The starting design is a nanobody (VHH) that sits against a largely helical surface of a bacterial RidA family protein, touching it with all three CDR loops. Nothing here was measured experimentally: the structures and the effects on binding are computational predictions.

Target sequence: MKSIVEIAAAPAAIGPYSRAVRYGDLLFVSGTIGMDPKTGELVGAGIEAQAVQTLENLKVIVEAAGMGFQNVLKSTVFLRDMNDFAKFNEIYARYFPSEPPARETVQVARLPRDAAIEISVICGA

Starting nanobody: QLQLVESGGGLVQAGGSMRLSCAASRNVLTLYIGWHRQAPGKQRELVAKIIGSIPDYADSVKGRFTISRDNTKNTVYLQMNSLKVEDTAVYYCAASESESEWDYWGQGTQVTVSS

Computed backbone of the complex, before any changes:
């Protein structure tokens, strides 16, 4: 049976979706962008600030479910501009220093709030 | 415009502990924040840095110093344990958008470790 993960310190959902859904040992985390949870605004225009905030927002959600980034099995990365790939990778590597998850990265035409990056993850205990 | 203000320095005996604070004038979660120190007659050196929740430490302080943050207060901390006389220095908080160029600096706070 699925359950909804409650997270006070992450940006609120802005539509008809849950931020994270648990099913057994699996956790499905919605696409997340670099919004400051206190202001509800993107943390800047560039990939560096937005990637840090996105990964920190994801970390809060994953931890609220009792897991950590070591439990991430798959990450899906959407970039507004594939030229940001190298800068994104430098930041991403700090959050996954060993045994990184499976990953896909694609460029998209546009993201919510004109974000530079959106990331979703699937975790397993 | 970013302002950084250090506090928490002072006199402490060897083997003791002290916590420094760096209060930022705005949210600095997505910037590199580094603690640097300068002992008398020495070059300034980075001892710890943090971006997001990810810390990094100089070898000379690993296991003894812990950098952390409270984002609700826009504050970064340096917890210094097992202090040694050679830790005596002025400690500066600095911020950067990159790993190599520290653009914003606090005024510094003196830490003196007595034997």
């Amino acid at each position: 049976m699925k359950s909804i993960v409650e997270i006070a310190a992450a940006p609120a959902a802005i539509g008809p979706y849950s931020r994270a859904v648990r099913y057994g040992d699996l956790l499905f985390v919605s696409g997340t962008i670099g919004m400051d949870p206190k202001t509800g605004e993107l943390v800047g225009a560039g990939i560096e600030a937005q990637a840090v905030q996105t990964l920190e927002n994801l970390k809060v959600i994953v931890e609220a479910a009792g897991m950590g980034f070591q439990n991430v099995l798959k990450s899906t990365v959407f970039l507004r501009d594939m030229n940001d790939f190298a800068k994104f990778n430098e930041i991403y590597a700090r959050y996954f220093p060993s045994e990184p998850p499976a990953r896909e990265t694609v460029q998209v035409a546009r993201l919510p709030r004109d974000a530079a990056i959106e990331i979703s993850v699937i975790c397993g205990a | 415009q970013l302002q950084l203000v250090e506090s928490g320095g002072g006199l402490v005996q060897a083997g003791g502990s002290m916590r420094l604070s760096c209060a930022a004038s705005r949210n600095v979660l997505t910037l590199y924040i580094g603690w640097h120190r300068q002992a008398p007659g020495k070059q300034r050196e980075l001892v710890a840095k943090i971006i997001g929740s990810i810390p990094d430490y100089a070898d000379s302080v690993k296991g003894r110093f812990t950098i952390s943050r409270d984002n609700t207060k826009n504050t970064v901390y340096l917890q210094m344990n097992s202090l040694k006389v050679e830790d005596t220095a002025v400690y500066y908080c600095a911020a950067s958008e990159s790993e190599s160029e520290w653009d914003y600096w606090g005024q510094g706070t003196q830490v003196t470790v007595s034997s």

Residues are numbered sequentially along each chain, not by an antibody scheme. In the binder's CDR1, Asn27 hydrogen-bonds to target Asp36, Leu29 lies against Glu56, Thr30 against Ala49 and Val52, and Tyr32 against Arg94. In CDR2, Ile51 meets target Val52, Ser53 hydrogen-bonds to Glu56 and Lys59, and Ile54 rests on Arg94 and Tyr95. Target Arg94 also forms a salt bridge with Glu99 of CDR3 and lies near the like charge of binder Lys49. This design is the first incumbent, the best so far, on which each substitution is made until another design displaces it.

With L29P in CDR1, predicted affinity falls. The leucine lies against target Glu56, whereas the proline design cannot be placed reliably on the target. Proline has less reach and restricts the backbone, either of which could unsettle the loop.

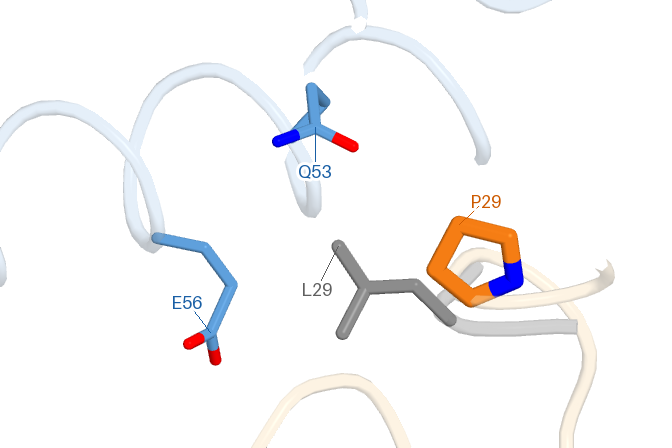
L29P is shown near target Gln53 and Glu56, with the old side chain in gray, the new one in orange and target residues in blue. Here and below, any dashes link polar atoms that lie close in one sampled model; some don't hold up in repeat predictions, and the text doesn't count them.

L29K, at the same position, is predicted to diminish binding. A lysine might be expected to pair with target Glu56, but no dependable binding arrangement emerges. Together with the proline result, this suggests that leucine's nonpolar contact is useful even beside an acidic residue.

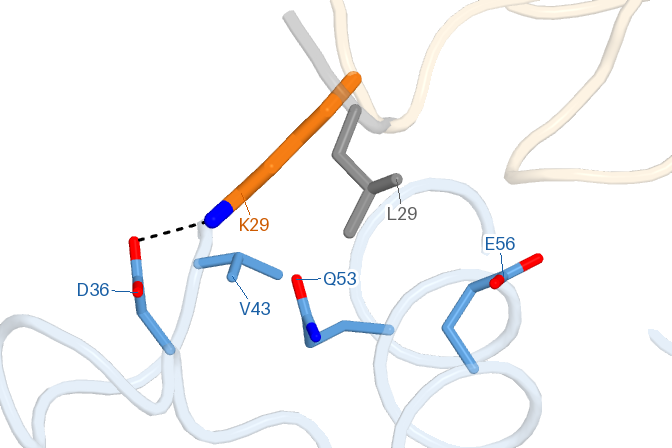
L29K is shown with target Asp36, Val43, Gln53 and Glu56.

E99D in CDR3 leaves predicted binding about the same. Aspartate keeps the salt bridge that glutamate makes with target Arg94, so the pairing appears to tolerate a shorter side chain without benefiting from it. The incumbent retains Glu99.

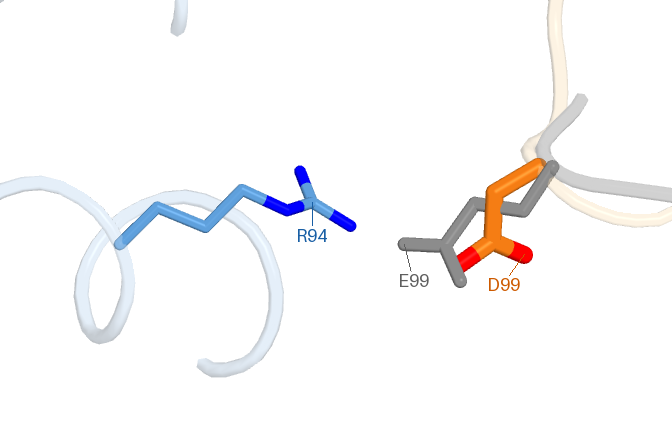
E99D is shown beside target Arg94.

I54R in CDR2 brings a large predicted loss. Isoleucine rests on target Arg94 and Tyr95, and with arginine in its place the binder's position becomes uncertain. The likely cost is the exchange of a compact hydrophobic group for a long, positive one next to a target arginine.

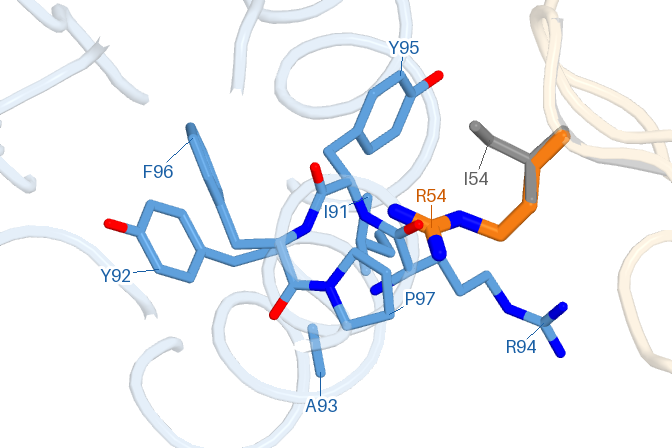
I54R is laid onto the incumbent's pose, near target Ile91, Arg94, Tyr95 and their neighbors.

S53R, one residue earlier in CDR2, makes predicted binding much weaker. Ser53 hydrogen-bonds to target Glu56 through both backbone and side chain, and also to Lys59; the arginine design yields no trustworthy complex. Although arginine could complement Glu56, it is probably too large for this close approach and may also repel Lys59.

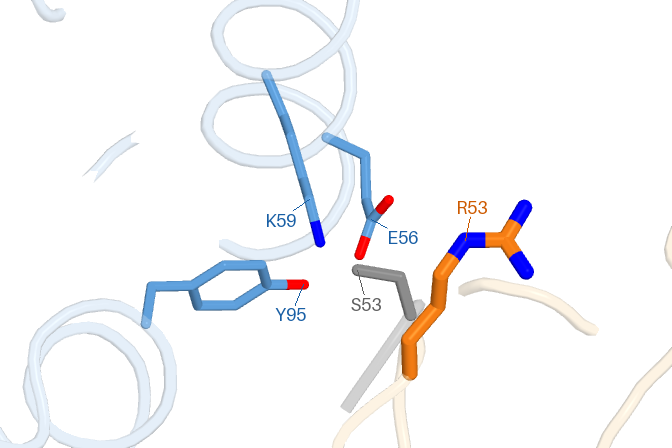
S53R is shown with target Glu56, Lys59 and Tyr95.

G52Y in CDR2 is computed to be strongly unfavorable. Binder Gly52 only grazes target Val52, Glu56 and Tyr95, and the tyrosine design finds no clear seat. Sparse contact need not mean spare room: the glycine may be what lets the loop turn so near the target.

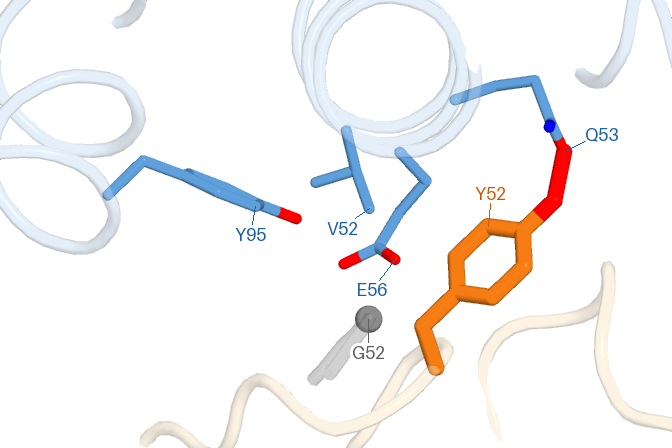
G52Y is shown among target Val52, Gln53, Glu56 and Tyr95.

With G52P, predicted affinity falls sharply. Glycine's light contact with the target gives way to a complex too uncertain to interpret. Since both a small rigid residue and a large aromatic one fare badly, the position plausibly needs glycine's backbone freedom, its lack of a side chain, or both.

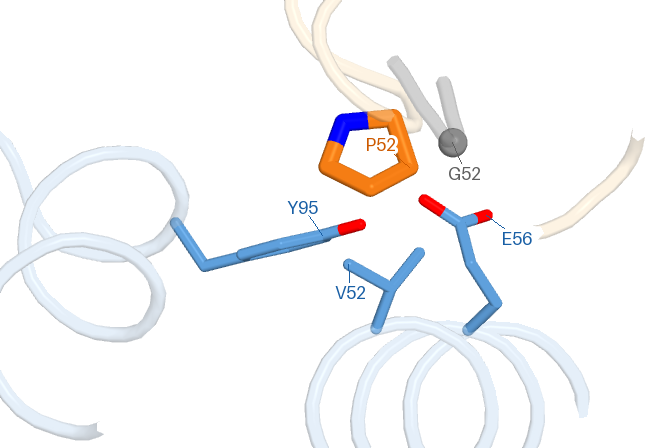
G52P is laid onto the incumbent's pose, beside target Val52, Glu56 and Tyr95.

S53H is predicted to diminish binding greatly. Histidine can donate and accept hydrogen bonds, but there is no reliable model in which it takes over serine's bonds to target Glu56 and Lys59. Polarity alone seems insufficient, perhaps because the ring puts its bonding atoms too far from the backbone.

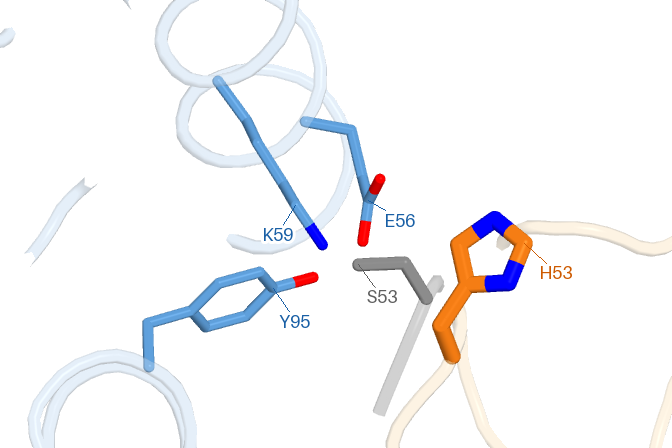
S53H is shown with target Glu56, Lys59 and Tyr95.

E99Q is computed to be roughly neutral, and the incumbent stays. The uncharged glutamine gives up the salt bridge to target Arg94 and only brushes Glu90, while binder Asn27 loses its hydrogen bond to target Asp36. Neither lost interaction appears to contribute much on balance, as is common for polar contacts that compete with water.

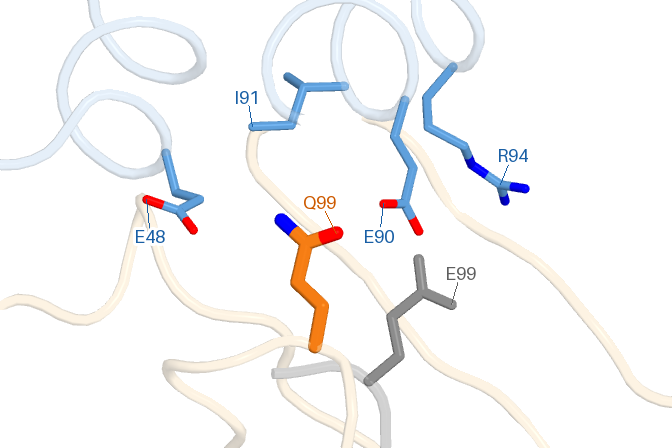
E99Q is shown with target Glu48, Glu90, Ile91 and Arg94.

E99S leaves predicted affinity essentially unchanged and is not carried forward. Serine hydrogen-bonds to target Glu90 in place of the bridge to Arg94. Elsewhere, binder Asn27 loses its bond to Asp36, and binder Leu29 its contact with Glu56. The new bond may offset these losses, though the contacts alone do not settle that.

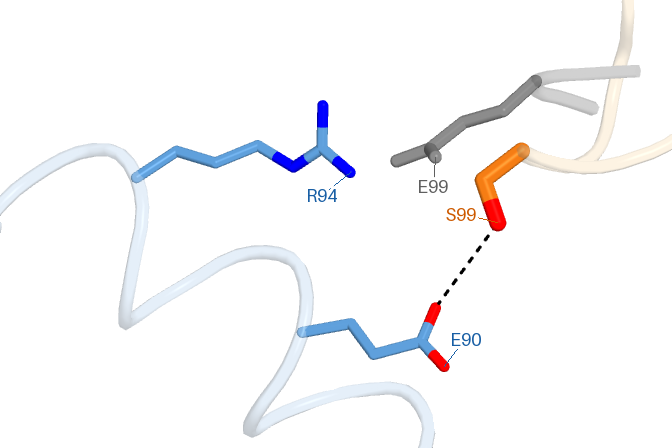
E99S is shown near target Glu90 and Arg94.

S53Y produces a large predicted loss. Tyrosine retains a hydroxyl but carries it at the far end of a bulky ring, and the design has no well-defined placement. Serine's bonds to target Glu56 and Lys59 probably depend on a hydroxyl held close to the backbone.

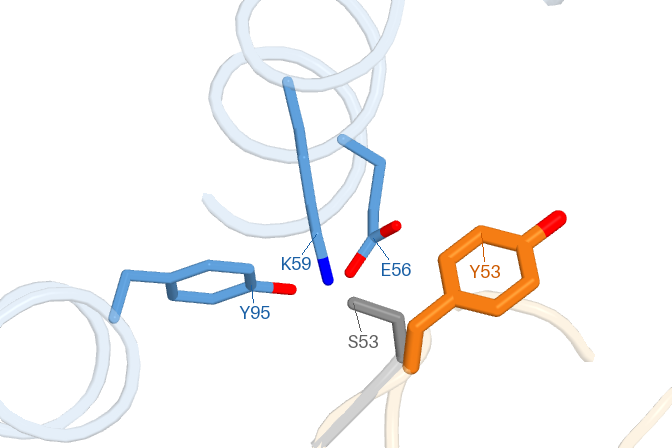
S53Y is laid onto the incumbent's pose, with target Glu56, Lys59 and Tyr95.

With I51L in CDR2, predicted affinity rises, and this design becomes the incumbent. Leucine keeps isoleucine's contact with target Val52 and also reaches Arg94. That arginine gains a hydrogen bond with the backbone of binder Ile54 and a salt bridge with binder Asp56. Leucine matches isoleucine in size but branches one carbon farther out, so the benefit likely comes from shape, which may let CDR2 settle more closely around Arg94.

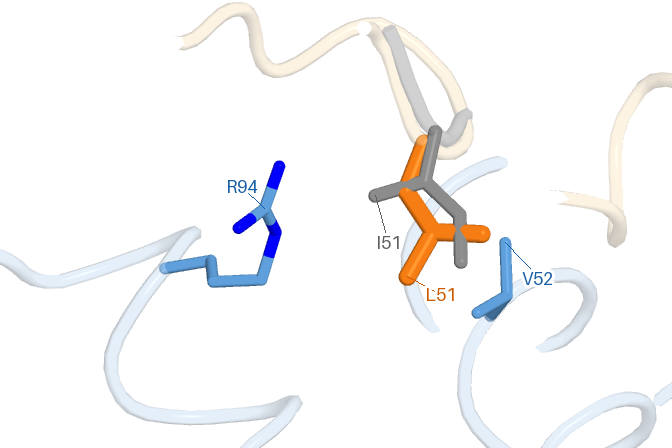
I51L is shown with target Val52 and Arg94.

N27R, made in CDR1 of the I51L incumbent, is computed to be unfavorable. Asn27 makes only slight contact with target Asp36 in this background, while arginine forms a salt bridge to Asp36 and a hydrogen bond to Gln53. These added contacts do not explain the result. The cost of ordering and desolvating a long charged side chain may outweigh them.

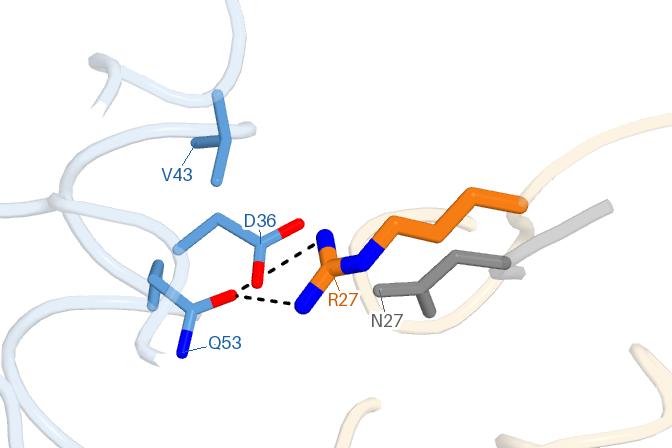
N27R is shown with target Asp36, Val43 and Gln53.

S53D makes predicted binding far weaker than that of the I51L incumbent. Serine's hydrogen bonds to target Glu56 and Lys59 give way to an unresolved binding mode. Aspartate is fairly small and could attract Lys59, but it would also put a negative charge beside Glu56. Across the replacements tried, the site appears to favor a residue that is both small and neutral.

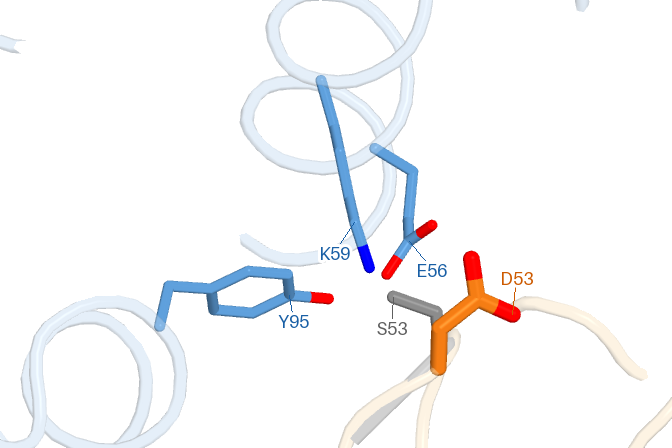
S53D is laid onto the incumbent's pose, near target Glu56, Lys59 and Tyr95.

E99Y brings a large predicted gain, making I51L+E99Y the incumbent. Glu99 bridges to target Arg94 but also sits near the like charge of Glu90. Tyrosine instead lies against target Glu48, and binder Tyr32 recovers the contact with Arg94 seen in the starting design. Relief of repulsion may help, but glutamine and serine also remove the charge and bring no predicted gain. That points to the aromatic ring, with the caveat that those designs lack Leu51.

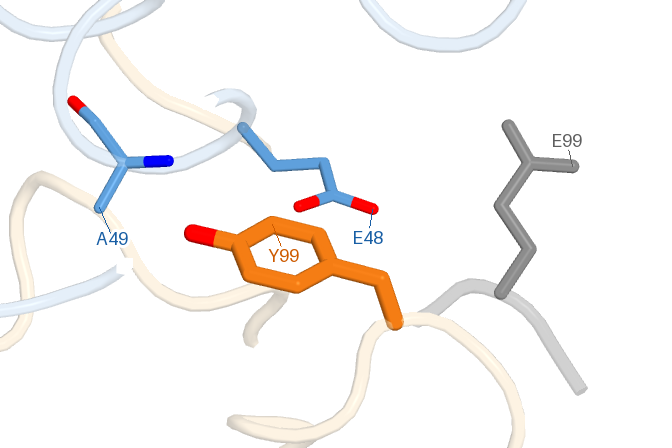
E99Y is shown near target Glu48 and Ala49, with the previous binder laid onto the new pose.

Y32R, in CDR1 of the I51L+E99Y incumbent, is predicted to diminish binding severely. Tyrosine lies against target Arg94, whereas arginine makes no lasting contact with the target. Binder Leu51 also loses its contact with Arg94, Leu29 its contact with Glu56, and Asn27 its hydrogen bond to Asp36. Replacing a ring with a positive charge beside Arg94 seems to loosen the interface well beyond the substituted position.

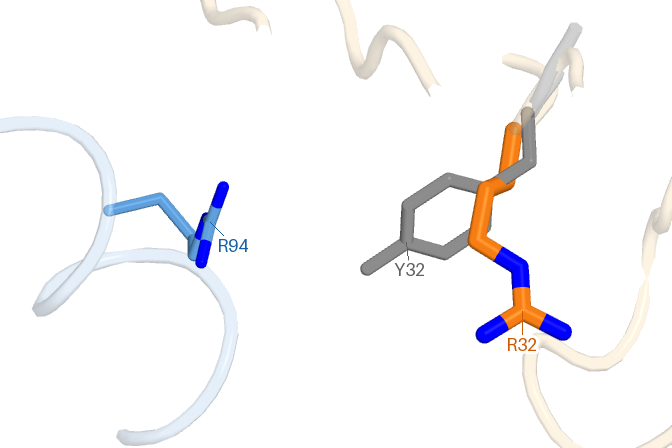
Y32R is shown beside target Arg94.

With L51F, predicted affinity falls steeply. Leu51 touches both target Val52 and Arg94, and the phenylalanine design cannot be positioned with any certainty. Isoleucine, leucine and phenylalanine are all hydrophobic, so their different outcomes suggest a tightly shaped space that a broad, rigid ring does not fit.

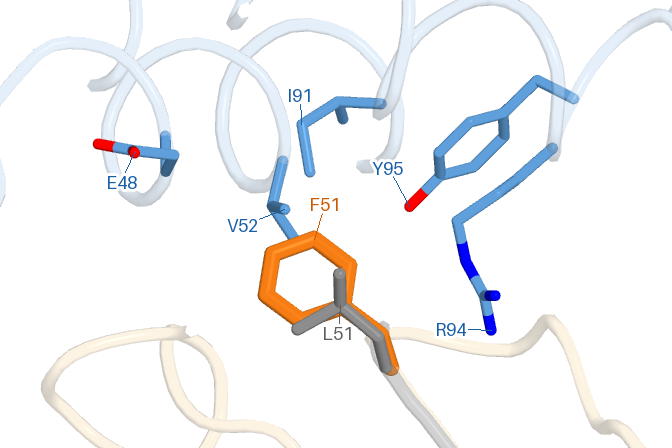
L51F is laid onto the incumbent's pose, among target Glu48, Val52, Ile91, Arg94 and Tyr95.

The best design overall is I51L+E99Y, with much stronger predicted binding than the starting nanobody and a confidently modelled interface.

Its sequence: QLQLVESGGGLVQAGGSMRLSCAASRNVLTLYIGWHRQAPGKQRELVAKILGSIPDYADSVKGRFTISRDNTKNTVYLQMNSLKVEDTAVYYCAASESYSEWDYWGQGTQVTVSS

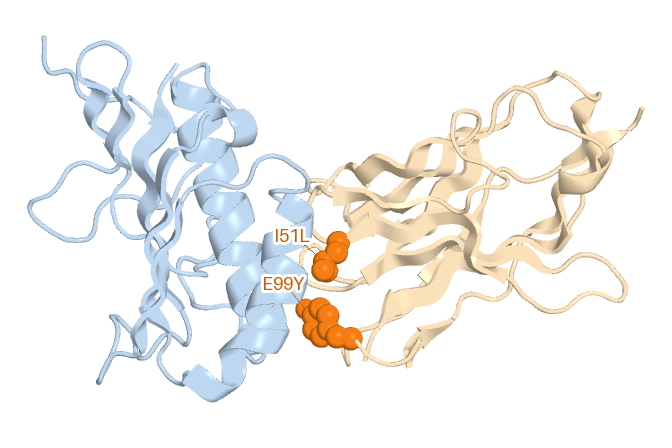
The whole I51L+E99Y complex is shown with the target in pale blue, the binder in pale orange and the substituted side chains as orange spheres.

For this target, the predictions favor a binder that surrounds Arg94 and fits closely against Val52, Glu56 and Tyr95. Around target Arg94, that means an aromatic ring at binder position 32, leucine at 51 reaching across to Val52, and a hydrophobic isoleucine at 54 that also meets Tyr95, with binder Asp56 supplying a salt bridge. Near target Glu56 and Lys59, they favor glycine at binder position 52 and a small, neutral, hydrogen-bonding serine at 53, with Leu29 adding nonpolar contact. At binder position 99, tyrosine against target Glu48 is preferred to an acid paired with Arg94. In the best model, binder Thr30 also rests on target Val43, Ala49, Val52 and Gln53, and framework Asn71 makes a backbone hydrogen bond with target Lys38, but no substitution tests either.

The predictions argue against arginine at binder positions 32 and 54 beside target Arg94, bulky residues at 51 through 53, an acid at 53, proline at 29 or 52, and long basic side chains at 27 or 29, even with target acids nearby. On this highly charged surface, the computed gains come from uncharged side chains of suitable shape, and none of the substitutions that introduces a new charge improves predicted binding.